Mutating a nanobody against a DUF86 domain-containing protein

The starting design was a nanobody (VHH) set against a largely helical patch of a DUF86 domain-containing protein from Eubacteriales. All structures and binding changes here came from a computational model that scored predicted interfaces, and none was measured.

Target sequence: MSKLEQSLRKLRELSGVSLDDYIKSEAIQDRIERNLQIAAQACIDIGSYVIADREYRTPSGYGDIFKILHEEGLLPSELAGAMKQAAGFRNILVHDYLDVDPEIVYESLSKVDDFRRFAEFVITWL

Starting nanobody, numbered sequentially along the chain: DVQLQASGGGSVQAGGSLRLSCVASQNIERFPLMGWYRQVPGSQRERVALIFKDQTNYAGSVEGRFTISRDNAKNSIYLQMNNLKPEDSAVYYCRAISWGGYWGQGTQVTVSS

The predicted pose of the binder on its target:
């Protein structure tokens, strides 16, 4: 939770960056990439913990975690779908860290609210 | 998935103009970030122009000559290319972005001196 909350605070601060400023600044690009990776990984880790603690079915991959949480009534369908996409994108960030697509990263700032909503649901489970 | 179809390429003399079109198979309001890229054989694709909602960004080599625009009603983006130069010759690709990237088929632009 602490890492998720810290990364979301930073992403919210960065979500007001213009397209021009983002393109011009590798430092801004790197900060967004790092905090997005931390936020997505924190959501995966929390979801995995809850599934194991509550003895739900074993997930077949990171995206399946959020499907399970929806099946068990913990997440609405649309948020589970959004979180599945975020988990897929986290794999791209980790796998291709030297060759990350900056345009996809910038677009992801329009979706930071989904991470915040996930964190709000998590509080109700714990 | 979205399918993108780029068109409007062709051959022109230096100083001429062309207008590229990219039509999407789905409502482009679901893709707040779209753009045009170009590729010369043997090189990486390079960003030419981006449109994000009401914001635009251009590569320095095309700024002032190219204009990207978006028409949600026609599920399309466009690239107006004015004062074309031989170095603008490339295959042009449109792209739509929402968590992932989707590429159109290219359209060839050839500018002769």
């Amino acid at each position: 939770m602490s890492k998720l909350e810290q990364s979301l605070r930073k992403l919210r601060e960065l979500s007001g960056v213009s397209l021009d400023d983002y393109i011009k600044s590798e430092a801004i690009q790197d900060r967004i990439e790092r905090n997005l990776q931390i936020a997505a990984q924190a959501c995966i880790d929390i979801g995995s913990y809850v599934i194991a603690d509550r003895e739900y079915r074993t997930p077949s991959g990171y995206g399946d975690i959020f499907k399970i949480l929806h099946e068990e009534g913990l997440l609405p369908s649309e948020l589970a779908g959004a979180m599945k996409q975020a988990a897929g994108f986290r794999n791209i960030l980790v796998h291709d860290y030297l060759d990350v697509d900056p345009e996809i990263v910038y677009e992801s700032l329009s979706k930071v609210d989904d991470f915040r909503r996930f964190a709000e649901f998590v509080i109700t489970w714990l | 998935d979205v399918q993108l179809q780029a068109s409007g390429g062709g051959s022109v003399q230096a100083g001429g103009s062309l207008r590229l079109s990219c039509v999407a198979s789905q409502n482009i309001e679901r893709f707040p970030l779209m753009g045009w890229y170009r590729q010369v054989p043997g090189s990486q694709r390079e960003r030419v122009a981006l449109i994000f909602k009401d914001q635009t960004n251009y590569a320095g080599s095309v700024e002032g000559r190219f204009t990207i625009s978006r028409d949600n009603a026609k599920n399309s983006i466009y690239l107006q290319m004015n004062n074309l130069k031989p170095e603008d010759s490339a295959v042009y690709y449109c792209r739509a972005i929402s968590w992932g990237g989707y590429w159109g088929q290219g359209t060839q632009v050839t500018v002769s001196s």

In CDR3, W99 lay against target Q85, A86, F89, S108, K111 and F115, and its backbone hydrogen-bonded to target E107. Beside it, I97 rested on target E103, I104 and E107, S98 hydrogen-bonded to target K111, and R95 formed a salt bridge with target D101. CDR1 leaned on the helix bearing E107, while CDR2 covered target L19, D20, I23 and Y106. From the framework, Y37 and R47 both reached target E103.

Round 1 combined F52D in CDR2 with S98T, G100A and G101T in CDR3, and was predicted to destabilize the complex severely. The variant could not be placed reliably, so its contacts were unknown. F52 had packed on target Y106, a role that suits a small, charged aspartate poorly, and both glycines had grazed target I104. No single mutation could be blamed.

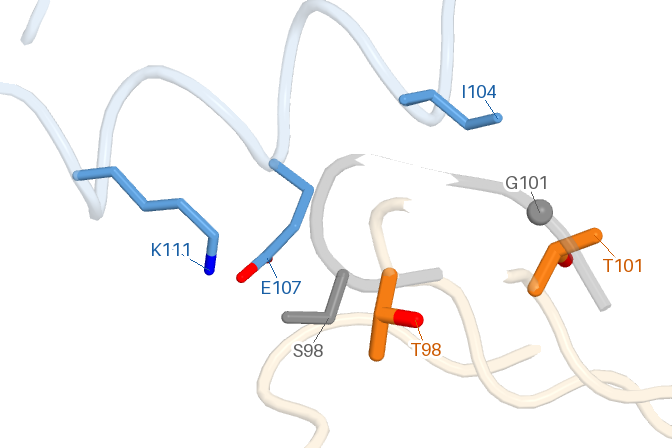
S98T and G101T near target I104, E107 and K111, with old side chains gray, new ones orange and target residues blue. Dashes in these pictures mark polar contacts in a single prediction; the text follows the consensus of the predictions, so the two can differ.

Round 2 tried L33I in CDR1, and the modelled interface deteriorated. Leucine had packed on target E103 and E107, whereas isoleucine met Y106 and E107. Its branch lies closer to the backbone, which may have fitted this spot less well, even though binder R95 gained a salt bridge with target E103.

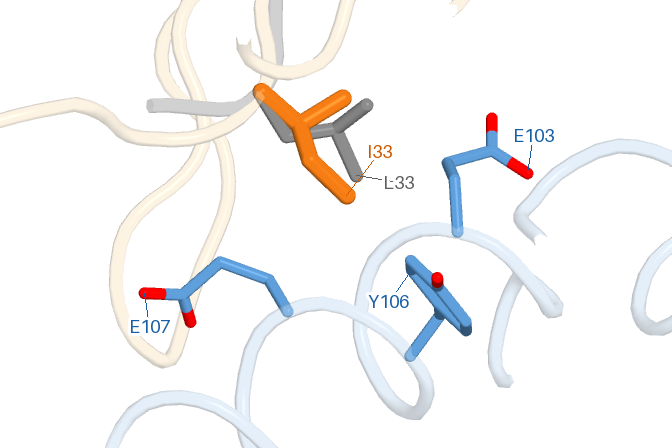
L33I with target E103, Y106 and E107.

In round 3, P32H, T56K, R95H and W99Q together were predicted to impair binding greatly. No dependable pose emerged. P32 had rested on target E107, and T56 had only skimmed L19 and D20. The likelier costs lay in CDR3, where histidine was a short, mostly neutral substitute for the arginine paired with target D101, and glutamine lacked tryptophan's broad ring.

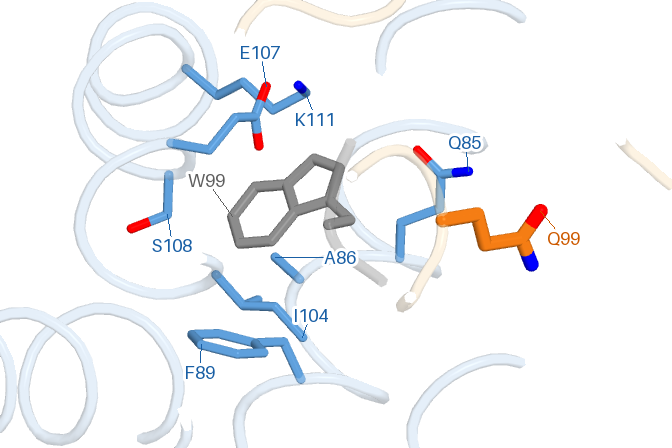
W99Q laid onto the earlier design's pose, with target Q85, A86, F89, I104, E107, S108 and K111.

Round 4 brought L33Y, I97W, S98K and W99N, a set far inferior by the score. Its position on the target was uncertain. Bulky rings replaced two aliphatic side chains lying on target E103 and E107, lysine replaced the serine bonded to positively charged target K111, and a small amide replaced W99. Crowding, repulsion and lost packing were all plausible.

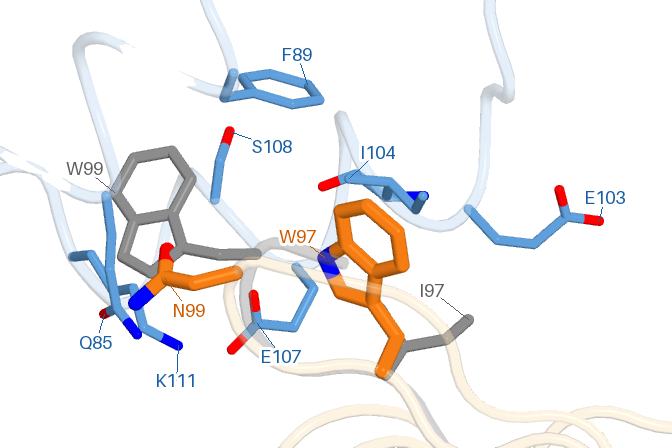
W99N and I97W laid onto the earlier design's pose, with target Q85, F89, E103, I104, E107, S108 and K111.

Round 5 paired E29D in CDR1 with S98D, and was predicted to stabilize the complex. Position 29 had no lasting target contact either way. D98 gave up serine's hydrogen bond and only brushed target I104, E107 and K111, although its charge may have complemented the lysine. Binder R95 added a salt bridge to target E103 and W99 reached target L36, while the hydrogen bonds from Y37 and the W99 backbone disappeared. This mixed exchange did not clearly explain the gain. The variant became the current lead.

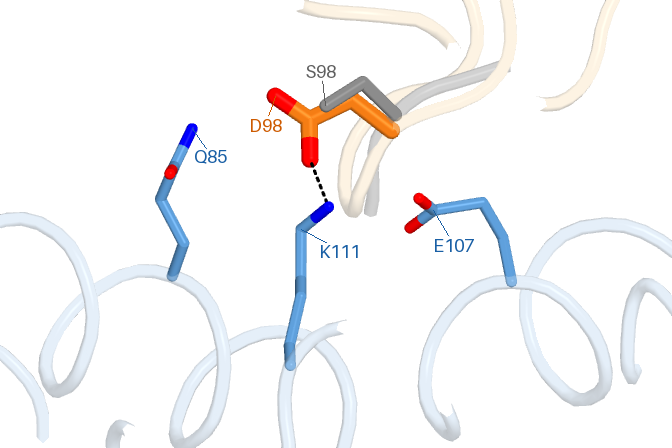
S98D with target Q85, E107 and K111.

With R30S, Q55E, D98S and W99G in round 6, the modelled interface deteriorated sharply, leaving no trustworthy pose. R30 had made no regular contact, D98 only light ones, and Q55 had bonded to the backbone of target L19. Glycine removed the whole side chain that had lain against target L36, A86 and F89, making W99G the main suspect, though it was not isolated.

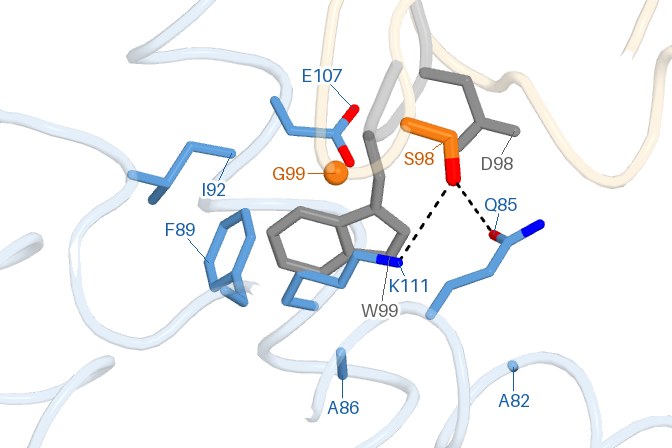
W99G and D98S with target A82, Q85, A86, F89, I92, E107 and K111.

Round 7 tested P32G alone, which was predicted to impair binding. Proline had lightly touched target E107 and S110. Glycine, which has the backbone NH that proline lacks, hydrogen-bonded to E107. The contacts did not explain the loss, but the new bond was evidently not enough in this background.

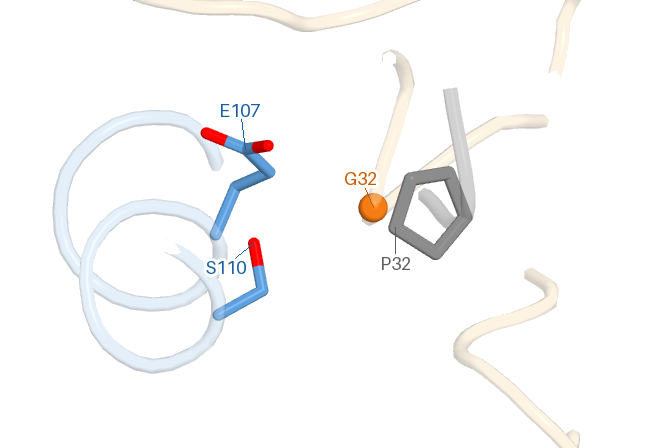
P32G with target E107 and S110.

Round 8 introduced P32R, L50M, N57L and D98E, and was predicted to destabilize the complex strongly. The model found no convincing placement. In CDR2, leucine could not reproduce the hydrogen bond from N57 to target D20, and methionine altered the shape lying on target L19 and E103. Positions 32 and 98, previously in light contact, both received longer charged side chains. The effects could not be separated.

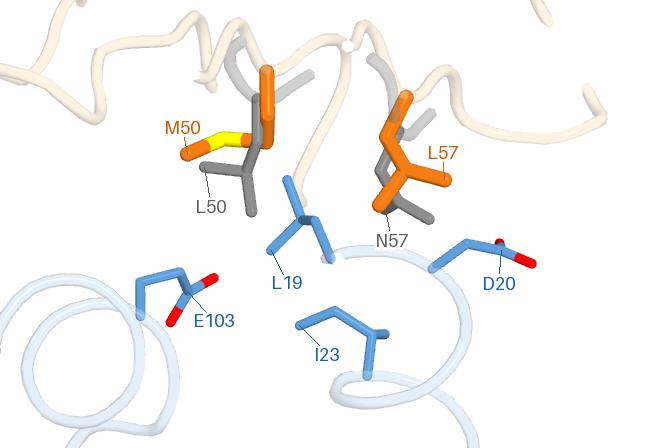
N57L and L50M with target L19, D20, I23 and E103.

L50P, in round 9, was far inferior by the score. L50 had packed on target L19 and E103, and the variant had no well-defined pose. Proline restricts the backbone and removes a hydrogen-bond donor, so it probably disturbed the strand leading into the CDR2 loop.

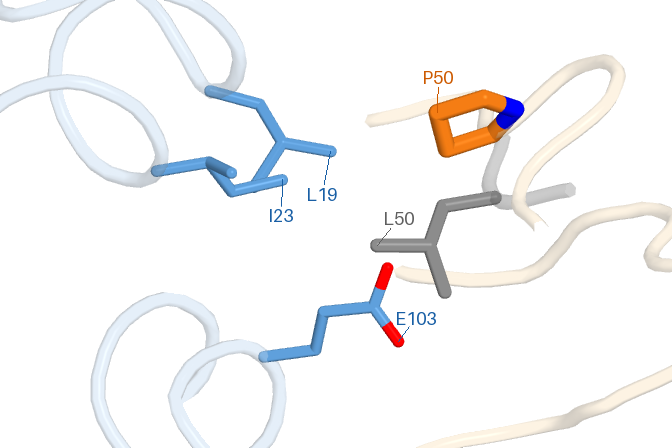
L50P with target L19, I23 and E103.

Round 10 made P32I and F52L, and predicted binding was greatly impaired. No reliable arrangement was found. Leucine kept position 52 hydrophobic but took away the ring on target Y106, while isoleucine added branched bulk near target E107 and S110. Either could have spoiled the fit.

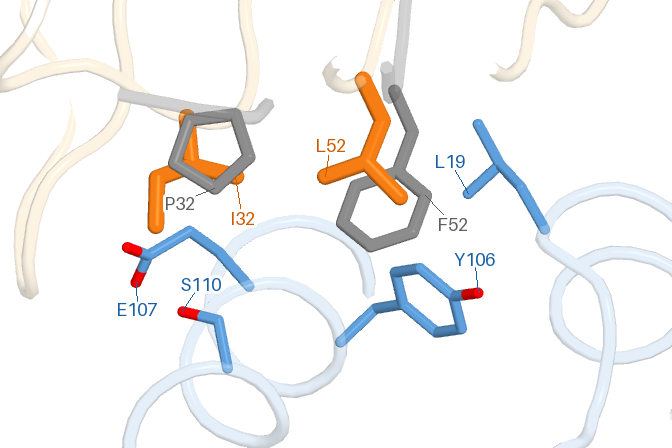
F52L and P32I with target L19, Y106, E107 and S110.

Round 11 changed the end of CDR3 with G101N and Y102A, and the modelled interface deteriorated. Asparagine packed on target I104, which glycine had only grazed, and position 102 stayed clear of the target. Binder W99 gained a hydrogen bond to target S108 but left L36, and I97 lost its packing on target E107. The pair may have shifted the loop.

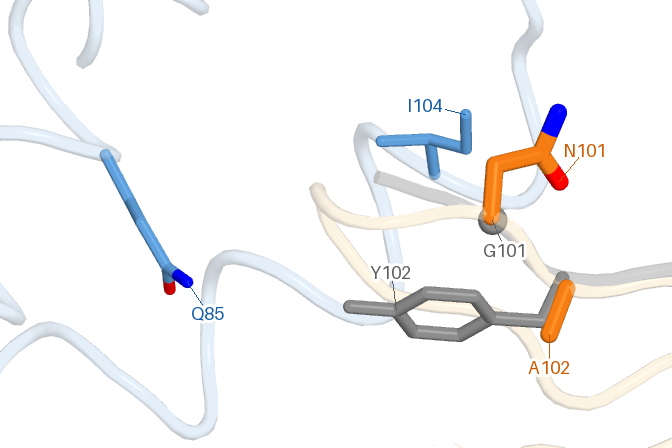
G101N and Y102A with target Q85 and I104.

The round 12 mutations, F52Y and Q55E, were inferior by the score. Tyrosine still packed on target Y106, glutamate kept glutamine's contacts with target S18 and the L19 backbone, and binder Y37 regained its bond to target E103. These contacts offered no explanation, though added negative charge near target D20 was one possible cost.

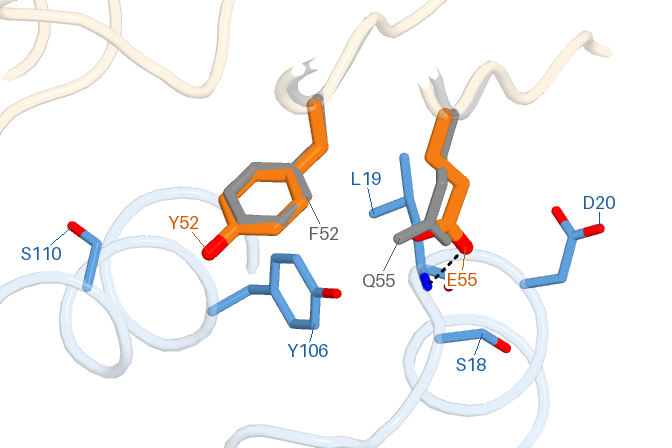
Q55E and F52Y with target S18, L19, D20, Y106 and S110.

Round 13 combined D29E, P32G, D54E and D98S, leaving predicted binding essentially unchanged. Positions 29 and 54 made no steady contact. G32 bonded through its backbone to target E107, and S98 recovered its bond to target K111. Binder Y37 bonded to and packed on target E103, and F52 reached target S110. These additions brought no net advantage, and the current lead was kept.

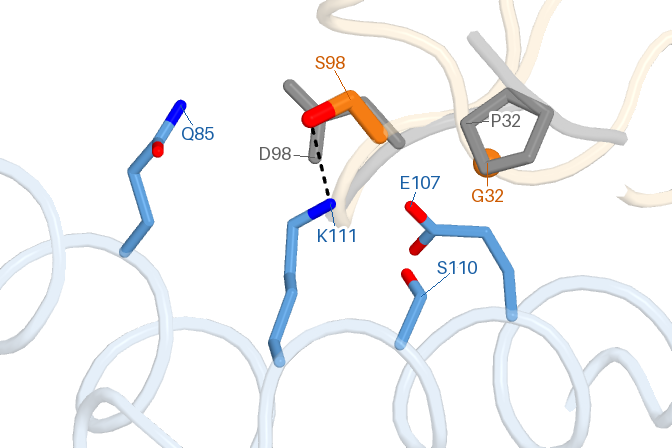
D98S and P32G with target Q85, E107, S110 and K111.

Round 14 tried Q55L, which was predicted to destabilize the complex severely. The pose became indeterminate. Glutamine had packed on target S18 and hydrogen-bonded to the L19 backbone, as glutamate also had. Leucine's side chain cannot form such a bond, suggesting that this edge of the site favored a polar group.

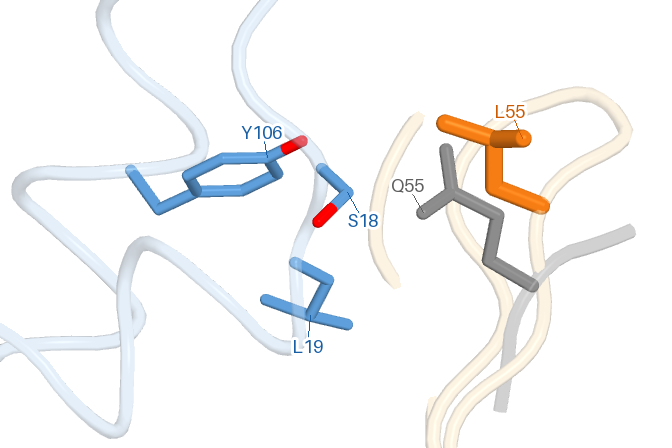
Q55L with target S18, L19 and Y106.

In round 15, G101S improved the modelled interface. Serine kept glycine's light touch on target I104 and also brushed target D101. So small a contact change explained little, although a compact side chain may have steadied CDR3 without displacing it. This variant, carrying E29D, S98D and G101S, became the current lead.

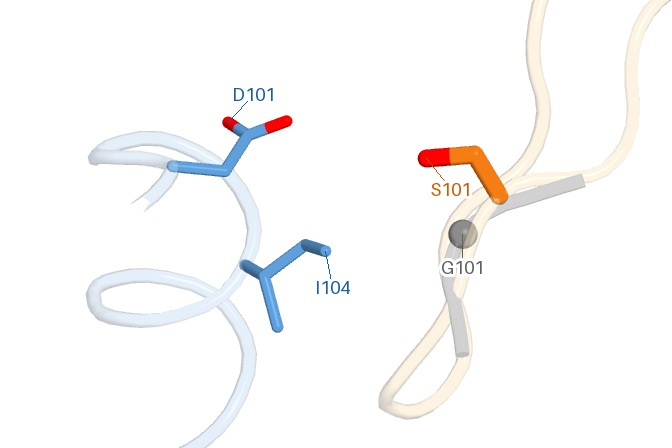
Binder G101S with target D101 and I104.

Round 16 applied L33F, L50I, F52H and R95K, and was predicted to impair binding greatly. Phenylalanine extended the packing at position 33 to target L19 and Y106, while isoleucine kept L19 but lost E103. Histidine stayed on Y106 and bonded to target E107, and lysine preserved the salt bridges to target D101 and E103. Binder Y37 and Q55 also gained hydrogen bonds. The contacts looked richer and did not account for the large loss.

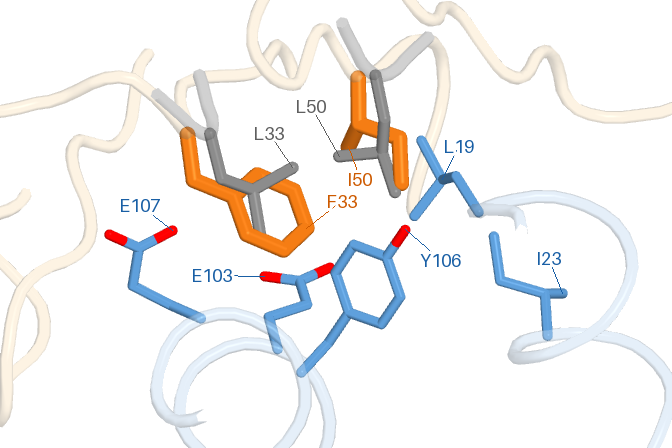
L33F and L50I with target L19, I23, E103, Y106 and E107.

Round 17 joined P32G, L50V, D54E and D98S, and was superior by the score. In the current lead, D98 had formed a salt bridge with target K111 but sat close to the like charge of target E107. Serine kept a hydrogen bond to K111 without that repulsion. G32 bonded to E107, the binder's R30 backbone bonded to K111, and Y37 engaged target E103. The smaller V50 only grazed target L19 and E103, and E54 made no stable contact. Binder R47 and N57 left target I23, and L33 left E103. Three of these mutations had appeared in round 13 without a gain, so the benefit probably depended on their combination with V50, D29 or S101. All four were carried into the current lead.

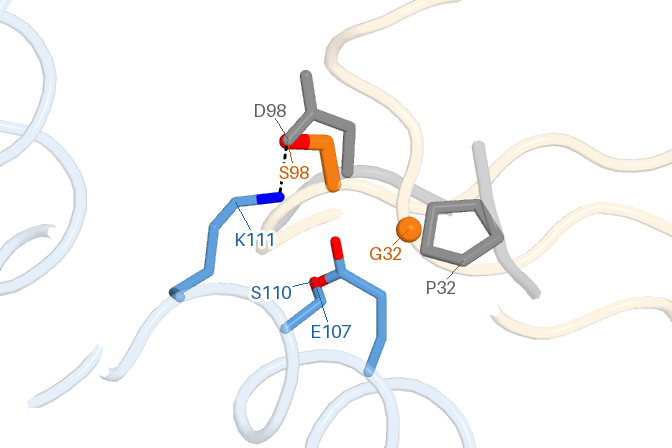
D98S and P32G with target E107, S110 and K111.

With G32S in round 18, the modelled interface deteriorated. Serine packed on target E107 and hydrogen-bonded to S110, but glycine's backbone bond to E107 was gone. Binder R30 lost its bond to target K111 and F52 left target L109. A new salt bridge from R47 to target D20 and packing of S101 on target I104 did not compensate. In this background, even a small side chain seemed to shift CDR1.

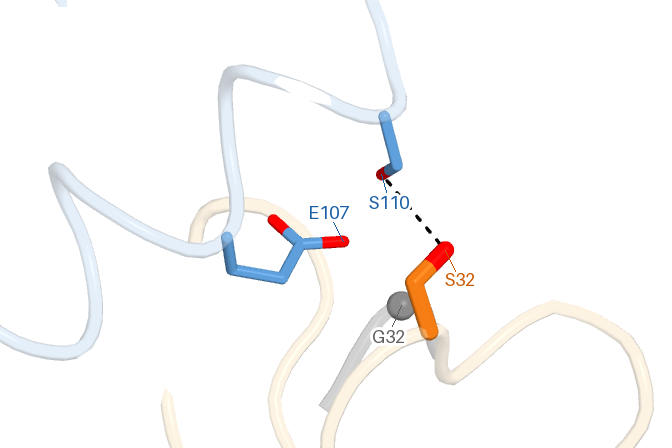
G32S with target E107 and S110.

The best design overall was the round 17 variant, carrying E29D, P32G, L50V, D54E and G101S relative to the start. It was far superior to the starting design by the score, although its predicted interface was only moderately confident.

Final nanobody: DVQLQASGGGSVQAGGSLRLSCVASQNIDRFGLMGWYRQVPGSQRERVAVIFKEQTNYAGSVEGRFTISRDNAKNSIYLQMNNLKPEDSAVYYCRAISWGSYWGQGTQVTVSS

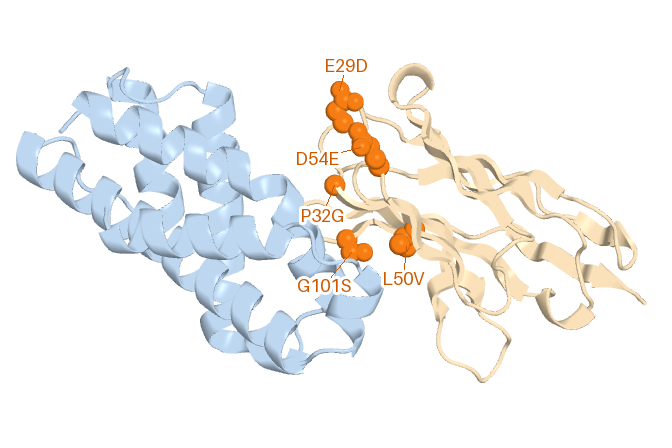
The whole final complex, with the target pale blue, the binder pale orange and side chains that differ from the start as orange spheres.

For this target, the predictions favored a large aromatic at binder position 99, against target L36, A86, F89 and F115, although W99 was only ever replaced alongside other mutations. The best design covered the target helix from E103 to K111 with hydrophobic L33, I97 and F52, and met the acidic target residues D101 and E103 with R95, assisted at E103 by R47 and Y37. Polar N57 supplied a hydrogen bond to target D20.

Around those contacts, the predictions favored small residues: serine at 101 and, in combination, glycine at 32, valine at 50 and serine at 98, where a neutral side chain could bond to target K111 without repelling E107. They disfavored proline at 50, leucine at 55, isoleucine at 33 and serine in place of G32, as well as every combination that replaced F52, R95 or W99. Additional contacts alone were a poor guide to predicted binding.